# A minibinder against a Tenacibaculum acid protease

The target was an acid protease from Tenacibaculum.

Target sequence: MKITIYFLLALIITSCVKNTKYPFKLEKELIKTGFIKTSIEKETTGHIILSVKINEKKARFVFDTGASNSVIDENQKERLNINAAISDIVATGAGRTDIPIAIAKNVKLEINSLLLDNKEFIVMNLDHVNLAIMDYNGQSVDGIIGSDILTEINAIIDYNDLNIFIK

Starting binder: GEKYILPFKATANGKEYELEVEVDDDDDSEALEKILEKAGELAKKNKAKEVEVEFEDEDGDEYEWEVKFNKNGKPMQIYLKRKKSKKN

Predicted complex (target, then binder):
């Protein structure tokens, strides 16, 4: 009995060779499952910008996954047809500071071909943010997309190719 | 379709796990779903808000995903990064 034959049989009988070279094409999988791909921008400050429409008006929004709520700059209320009302202060946890919060309701948000009606945004002054951006020769932003919207649209952010996938 | 094994590394709260998923090459969405499911289980087990996932594709390109999960292990945000190719 030849050792060569026995060795080949042992290779066949041993555990399956794991294939680490699966031809994984993430974008193809996302599109197949109904995601929409749209471009994002990286500003000179390192911020990630998404172009959207707010009430059918063009707007620039920064991504901030650390923000629980999405925000519209109060300086843009007239241009974006935003009506904001002061709401009651929610004392979170310890009852620290009572801060009046303006809320815009019934906002229409459009990202590429994805339309979201009846969105709520916190409305506040973003001058501090925009002054910092402009000090680095960046373009000002009209708002912040936070985790509330990012979760709703199932956002998958491709930081490499500067795309976002949403549905 | 053929079945493939895709090994990946997941890190939750500094703890590293070597995992794998079996995927059918006829169902391209299967890999993402299975990876996210296992990462979500680790997030729950470790009470972690984020899990880093690392794997290598067929060309030897390395990827790093950062996934944020809610308390139920459902993905909230997914950041897809591609590390530089290690091809010489």
């Amino acid at each position: 009995m030849k050792i060569t034959i026995y060795f080949l049989l042992a290779l066949i009988i041993t555990s399956c060779v794991k294939n680490t070279k699966y031809p994984f094409k993430l974008e193809k999988e996302l599109i197949k499952t109904g995601f929409i791909k749209t471009s994002i921008e990286k500003e000179t400050t390192g911020h990630i910008i998404l172009s959207v429409k707010i009430n059918e008006k063009k707007a620039r929004f920064v991504f901030d996954t650390g923000a629980s709520n999405s925000v519209i700059d109060e300086n843009q209320k007239e241009r974006l047809n935003i009506n904001a009302a002061i709401s009651d202060i929610v004392a979170t946890g310890a009852g620290r500071t009572d801060i009046p919060i303006a809320i815009a309701k019934n906002v229409k948000l459009e990202i590429n071909s994805l339309l979201l009606d009846n969105k709520e945004f916190i409305v506040m002054n973003l001058d501090h943010v925009n002054l910092a951006i402009m000090d680095y020769n960046g373009q000002s932003v009209d708002g912040i997309i936070g985790s509330d919207i990012l979760t709703e649209i199932n956002a998958i952010i491709d930081y490499n190719d500067l795309n976002i996938f949403i549905k | 379709g053929e079945k493939y094994i895709l090994p990946f590394k997941a890190t939750a709260n500094g703890k590293e796990y070597e995992l794998e998923v079996e995927v059918d090459d006829d169902d391209d969405s299967e890999a993402l779903e299975k990876i996210l499911e296992k990462a979500g289980e680790l997030a729950k087990k470790n009470k972690a808000k984020e899990v880093e996932v690392e794997f290598e594709d067929e060309d030897g390109d390395e990827y790093e995903w950062e996934v944020k999960f809610n308390k139920n292990g459902k993905p909230m945000q997914i950041y897809l990064k591609r590390k530089k190719s290690k091809k010489n």

All structures and outcomes here came from comparing computed models, and none was measured.

## The binder's strands and the target surface around T65

Step 1 made V23→A and L80→K in the starting design, the first baseline, and gave what was likely a poorer binder. Binder V23 had rested against target Y22, while L80 lay against target L26 and I156 and paired its backbone with I157 and Y159. The mutant could not be placed reliably on the target. Shrinking one nonpolar side chain and putting a charge in place of another could each have hurt.

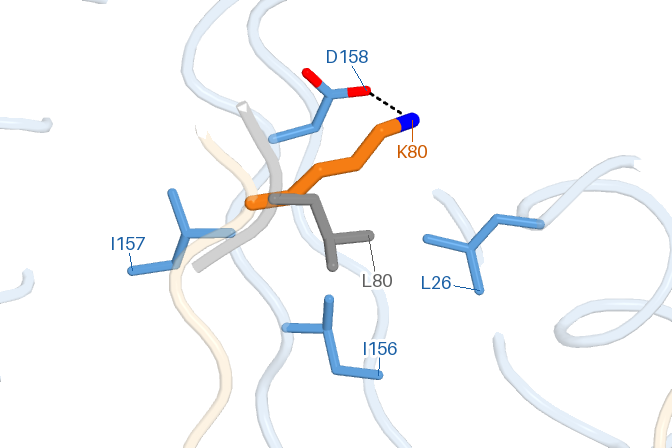
L80→K beside target L26, I156, I157 and D158, with the old side chain gray, the new one orange and target residues blue. Only one of the repeated predictions is pictured each time, with dashes for its possible hydrogen bonds; some don't hold up in repeat predictions, and the text doesn't count them.

For step 2, D24→E with E56→F, the predicted outcome was a loss of affinity. Binder D24, on strand 2, had only grazed target Y22, and E56, on strand 3, had no consistent partner. Again no trustworthy binding mode emerged, which those sparse contacts did not explain.

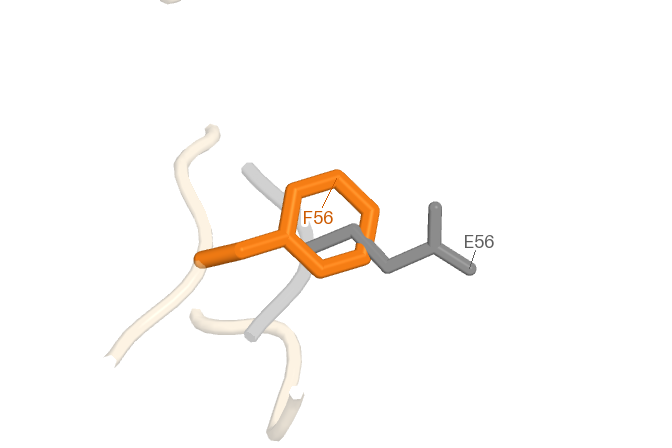
E56→F, with no target residue near enough to be drawn.

In step 3, K3→I and Q77→W yielded a binder predicted to grip the target far more firmly, and both entered the baseline. Binder position 3 had no lasting contact before or after. On strand 5, Q77 had touched target L150 and hydrogen-bonded to T151, whereas the tryptophan spread across target T65, S147, L150 and A155. Its broad ring probably outweighed the lost hydrogen bonds, including one from binder K68 to target T65, although the two mutations were not tested apart.

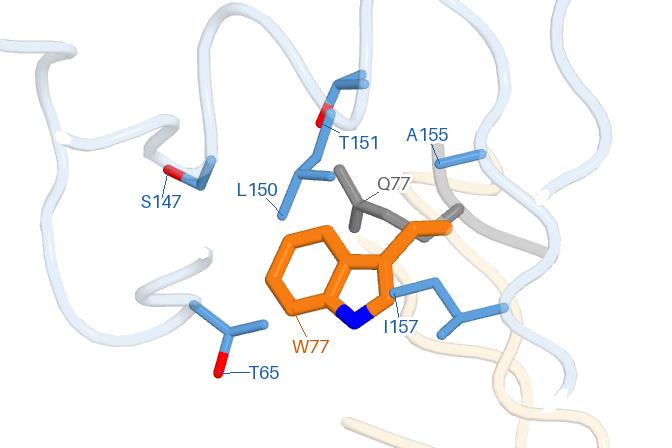
Q77→W among target T65, S147, L150, T151, A155 and I157.

After S29→A and W77→F in step 4, predicted binding deteriorated. Binder S29, in a loop, had leaned on target T33, but alanine only brushed T33 and E29. Phenylalanine reached the same target residues as tryptophan, yet the binder shifted, losing its E56 salt bridge to target K21 and its E58 backbone pairing with target F24. The smaller ring may have filled the site less well, or the weakened loop contact may have mattered.

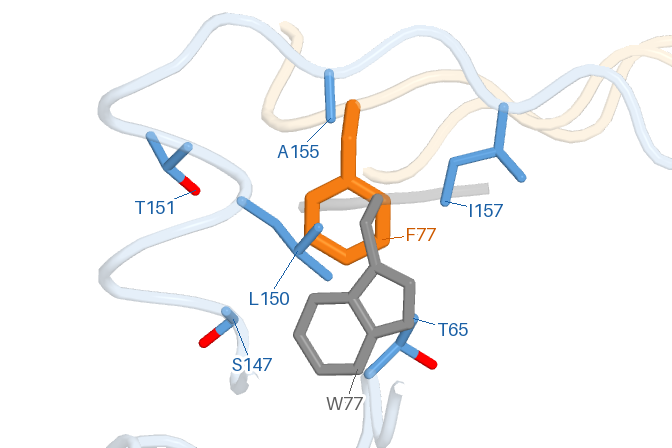
W77→F among target T65, S147, L150, T151, A155 and I157.

Step 5 combined V23→A with W77→G; relative to the baseline, modelled binding fell sharply. Glycine removed the whole ring that had covered the target patch around L150, alanine shortened the side chain that met target Y22, and no dependable complex was predicted. This fitted a need for bulk at binder position 77, but V23→A had also been present when step 1 lost its pose.

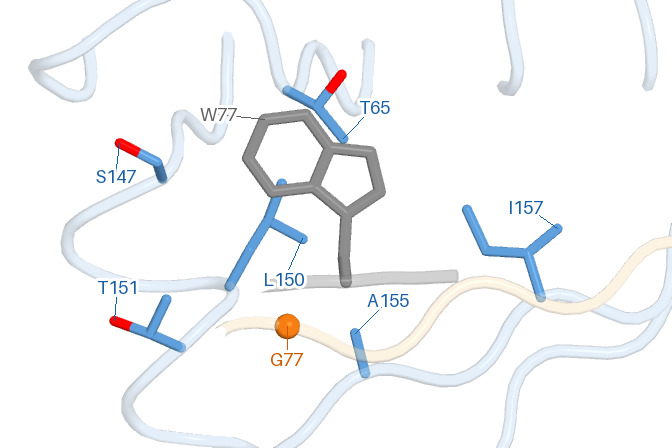
W77→G among target T65, S147, L150, T151, A155 and I157.

## The target's T20–K25 loop and the adjoining helix

Step 6 put E2→K, L6→H and E56→Y into the binder, likely making it poorer than the baseline. Binder L6 had lain against target Y22 and F24, while histidine met K21 and F24. Binder Y56 traded the salt bridge with target K21 for contact with Y22, and K2 just skimmed target N19. Binder Y4 and V23 also let go of target Y22, so disturbed nonpolar packing along this loop was a plausible cause, as was the missing charge pair.

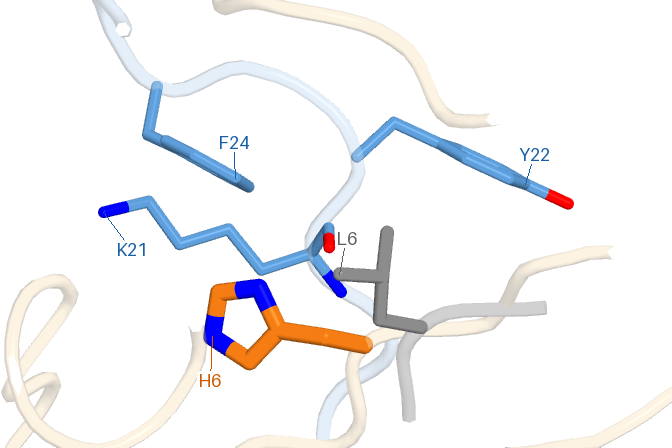
L6→H beside target K21, Y22 and F24.

The prediction for step 7, E2→M with L32→F, was a gain of affinity, and this design became the baseline. Binder position 2 still had no regular partner. On the binder's helix, L32 had scarcely reached target L30 and F35; phenylalanine settled against L26, L30, F35 and I156. The backbones of binder A31 and F32 also gained hydrogen bonds to target E29. Better filling of a hydrophobic hollow seemed the likeliest explanation, though a contribution from M2 could not be excluded.

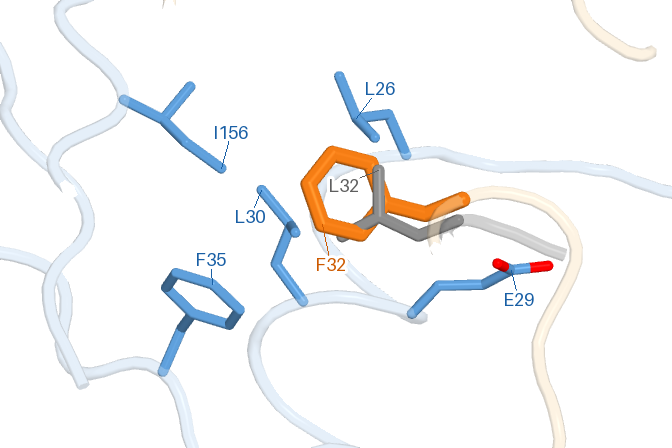
L32→F among target L26, E29, L30, F35 and I156.

In step 8, D57→W, E58→L and Y79→V produced a binder expected to hold the target less firmly. Binder D57 had formed a salt bridge with target K25, and E58 had touched P23 and K25. W57 instead engaged target Y22, P23 and F24, while L58 made only glancing contacts. Binder V79 stayed against target I157 and Y159 but lacked the hydroxyl that had bonded to T65. The binder moved, and the added hydrophobic surface apparently did not repay the lost polar interactions.

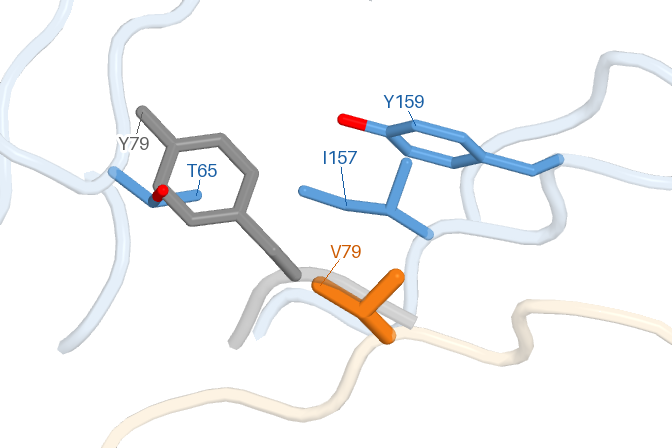
Y79→V beside target T65, I157 and Y159.

After M2→Y, L6→F and Y63→R in step 9, computed binding improved, and all three were carried forward. Binder Y2 lay against target T20 and hydrogen-bonded to it, where methionine had found no partner. F6 extended the leucine's contact with target F24 to K21 and Y22 as well. On strand 4, R63 gave up the tyrosine's contact with target L26. Wider coverage of the target loop by the two new rings probably more than covered that loss, but no mutation was isolated.

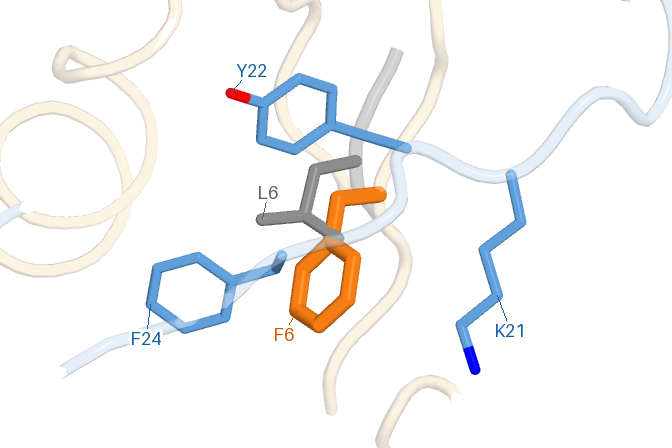
L6→F beside target K21, Y22 and F24.

## Around the start of the binder's helix and its first strand

Step 10 paired D28→L with Y79→I; against the new baseline, predicted binding weakened. Binder D28 had formed salt bridges with target K28 and K32 and bonded through its backbone to Y22, whereas leucine found no stable contact. Binder I79 kept target Y159 but lost I157 and the hydrogen bond to T65. Both mutations removed polar groups that had partners, a reasonable explanation for the decline.

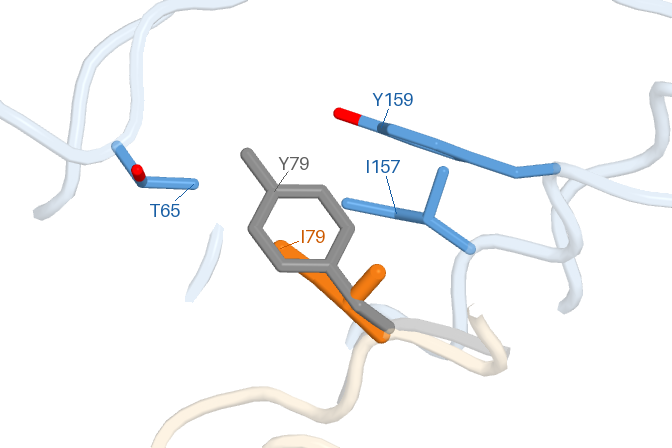
Y79→I beside target T65, I157 and Y159.

With E30→G and A31→G, step 11 likely gave a poorer binder than the baseline. Binder position 30 only brushed target E29 either way. G31 kept the backbone hydrogen bond to target E29 but lost the methyl group that had sat against Y22 and F24. The binder shifted, its N-terminal end picking up target S15 to V17 while Y4 and V23 left target Y22. Adjacent glycines may also have loosened the helix.

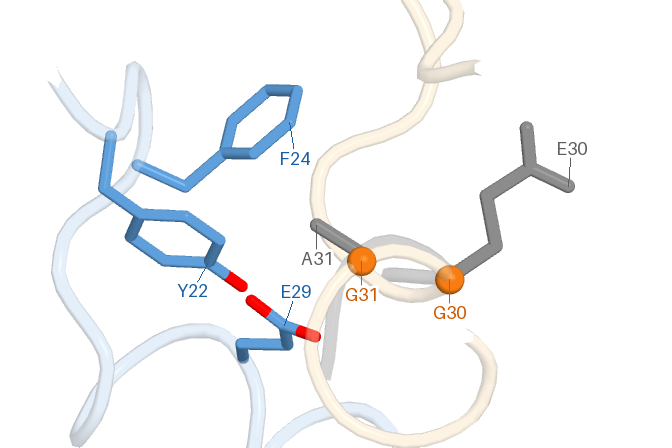
A31→G and E30→G beside target Y22, F24 and E29.

For I5→K with F6→Y in step 12, the predicted outcome was a large loss of affinity. The backbone of binder I5 had paired with target T20 and Y22; K5 paired with K21 instead. Binder Y6 kept target K21 and Y22 but exchanged F24 for P23. Strand 1 thus appeared to have slid along the target loop, perhaps because the new hydroxyl or the new charge suited the old arrangement poorly.

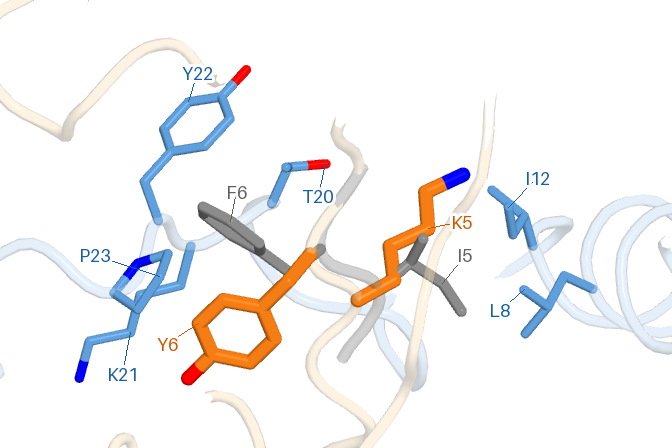
I5→K and F6→Y, with the old binder laid onto the new pose, near target L8, I12, T20, K21, Y22 and P23.

In step 13, F6→Y and D28→L yielded a binder modelled to grip much less firmly. In a shifted pose, binder Y6 touched only target P23, and L28 lay against target F24 and E29 in place of the aspartate's salt bridges. Both designs carrying Y6 had now lost its contact with target F24 and fared far worse, while D28→L had cost less in step 10. That cast suspicion on the hydroxyl, though the accompanying mutations differed.

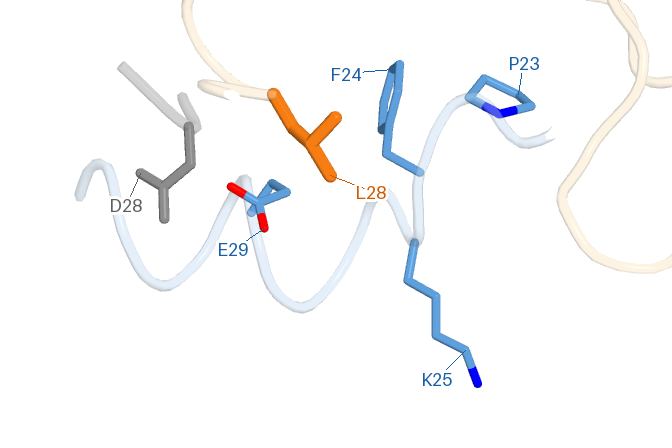
D28→L, with the old binder laid onto the new pose, near target P23, F24, K25 and E29.

## The target's I156 strand and Y22 patch

After I78→V and R82→W in step 14, predicted binding deteriorated greatly. Binder V78 preserved the backbone pairing with target A155 and I157 and the contact with I156, and W82 still hydrogen-bonded to target N160. These local contacts did not account for so large a drop. Farther away, binder D28 and E56 lost backbone hydrogen bonds to target Y22 and K21 respectively, and binder I35 left target F24.

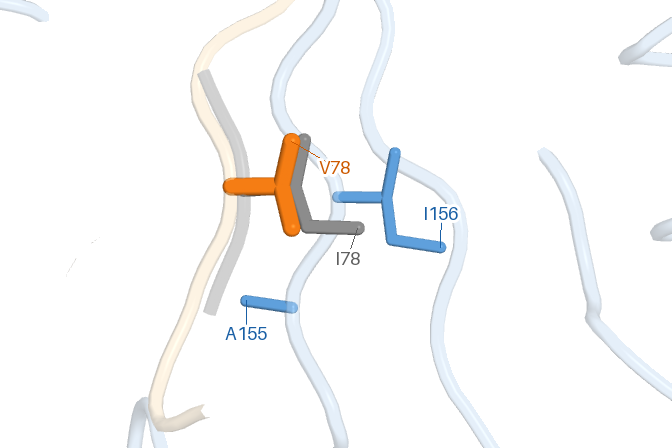
I78→V beside target A155 and I156.

Step 15 introduced V23→W and A31→V; relative to the baseline, expected binding declined. Both original binder residues had touched target Y22, and neither replacement did: W23 met target P23, while V31 kept F24 and its backbone bond to E29. Binder D28 also lost its hydrogen bond to target Y22, suggesting that there was little room for extra bulk around that ring.

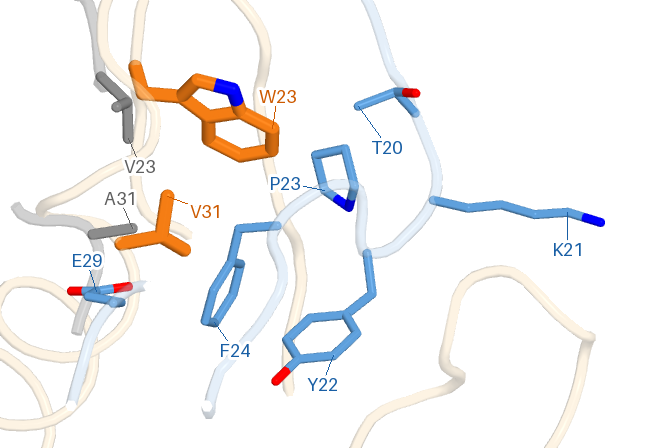
A31→V and V23→W near target T20, K21, Y22, P23, F24 and E29.

## The whole interface

The best design was the one from step 9, which differed from the start by E2→Y, K3→I, L6→F, L32→F, Y63→R and Q77→W. It was predicted to bind far better than the starting design, with a confidently modelled interface.

Final binder: GYIYIFPFKATANGKEYELEVEVDDDDDSEAFEKILEKAGELAKKNKAKEVEVEFEDEDGDEREWEVKFNKNGKPMWIYLKRKKSKKN

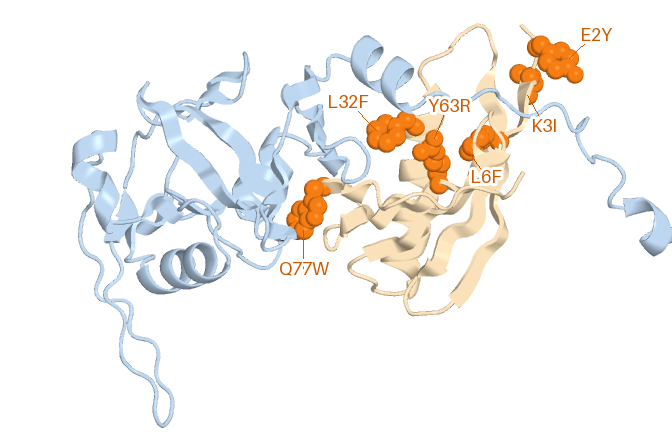
The final complex, with the target pale blue, the binder pale orange and the side chains that differ from the start as orange spheres.

The predictions favored aromatic side chains at three sites: binder W77 across target T65, S147, L150 and A155; binder F32 among target F24, L26, L30 and I156; and binder Y2, Y4 and F6 along the target loop from T20 to F24. Backbone pairing framed these contacts, joining binder I5 to that loop and binder I78 and L80 to target A155, I157 and Y159. Because mutations always came in groups, each side-chain preference remained an inference, and binder I3 and R63 may simply have been passengers.

The models also favored keeping binder V23 and A31 at their modest size beside target Y22, an aspartate at binder position 28 facing target K28 and K32, and binder Y79 with its hydroxyl on target T65. They disfavored designs that shrank binder W77, put histidine or tyrosine at position 6, placed lysine at 5 or 80, brought glycines into the helix, or exchanged partnered polar groups for hydrophobic ones.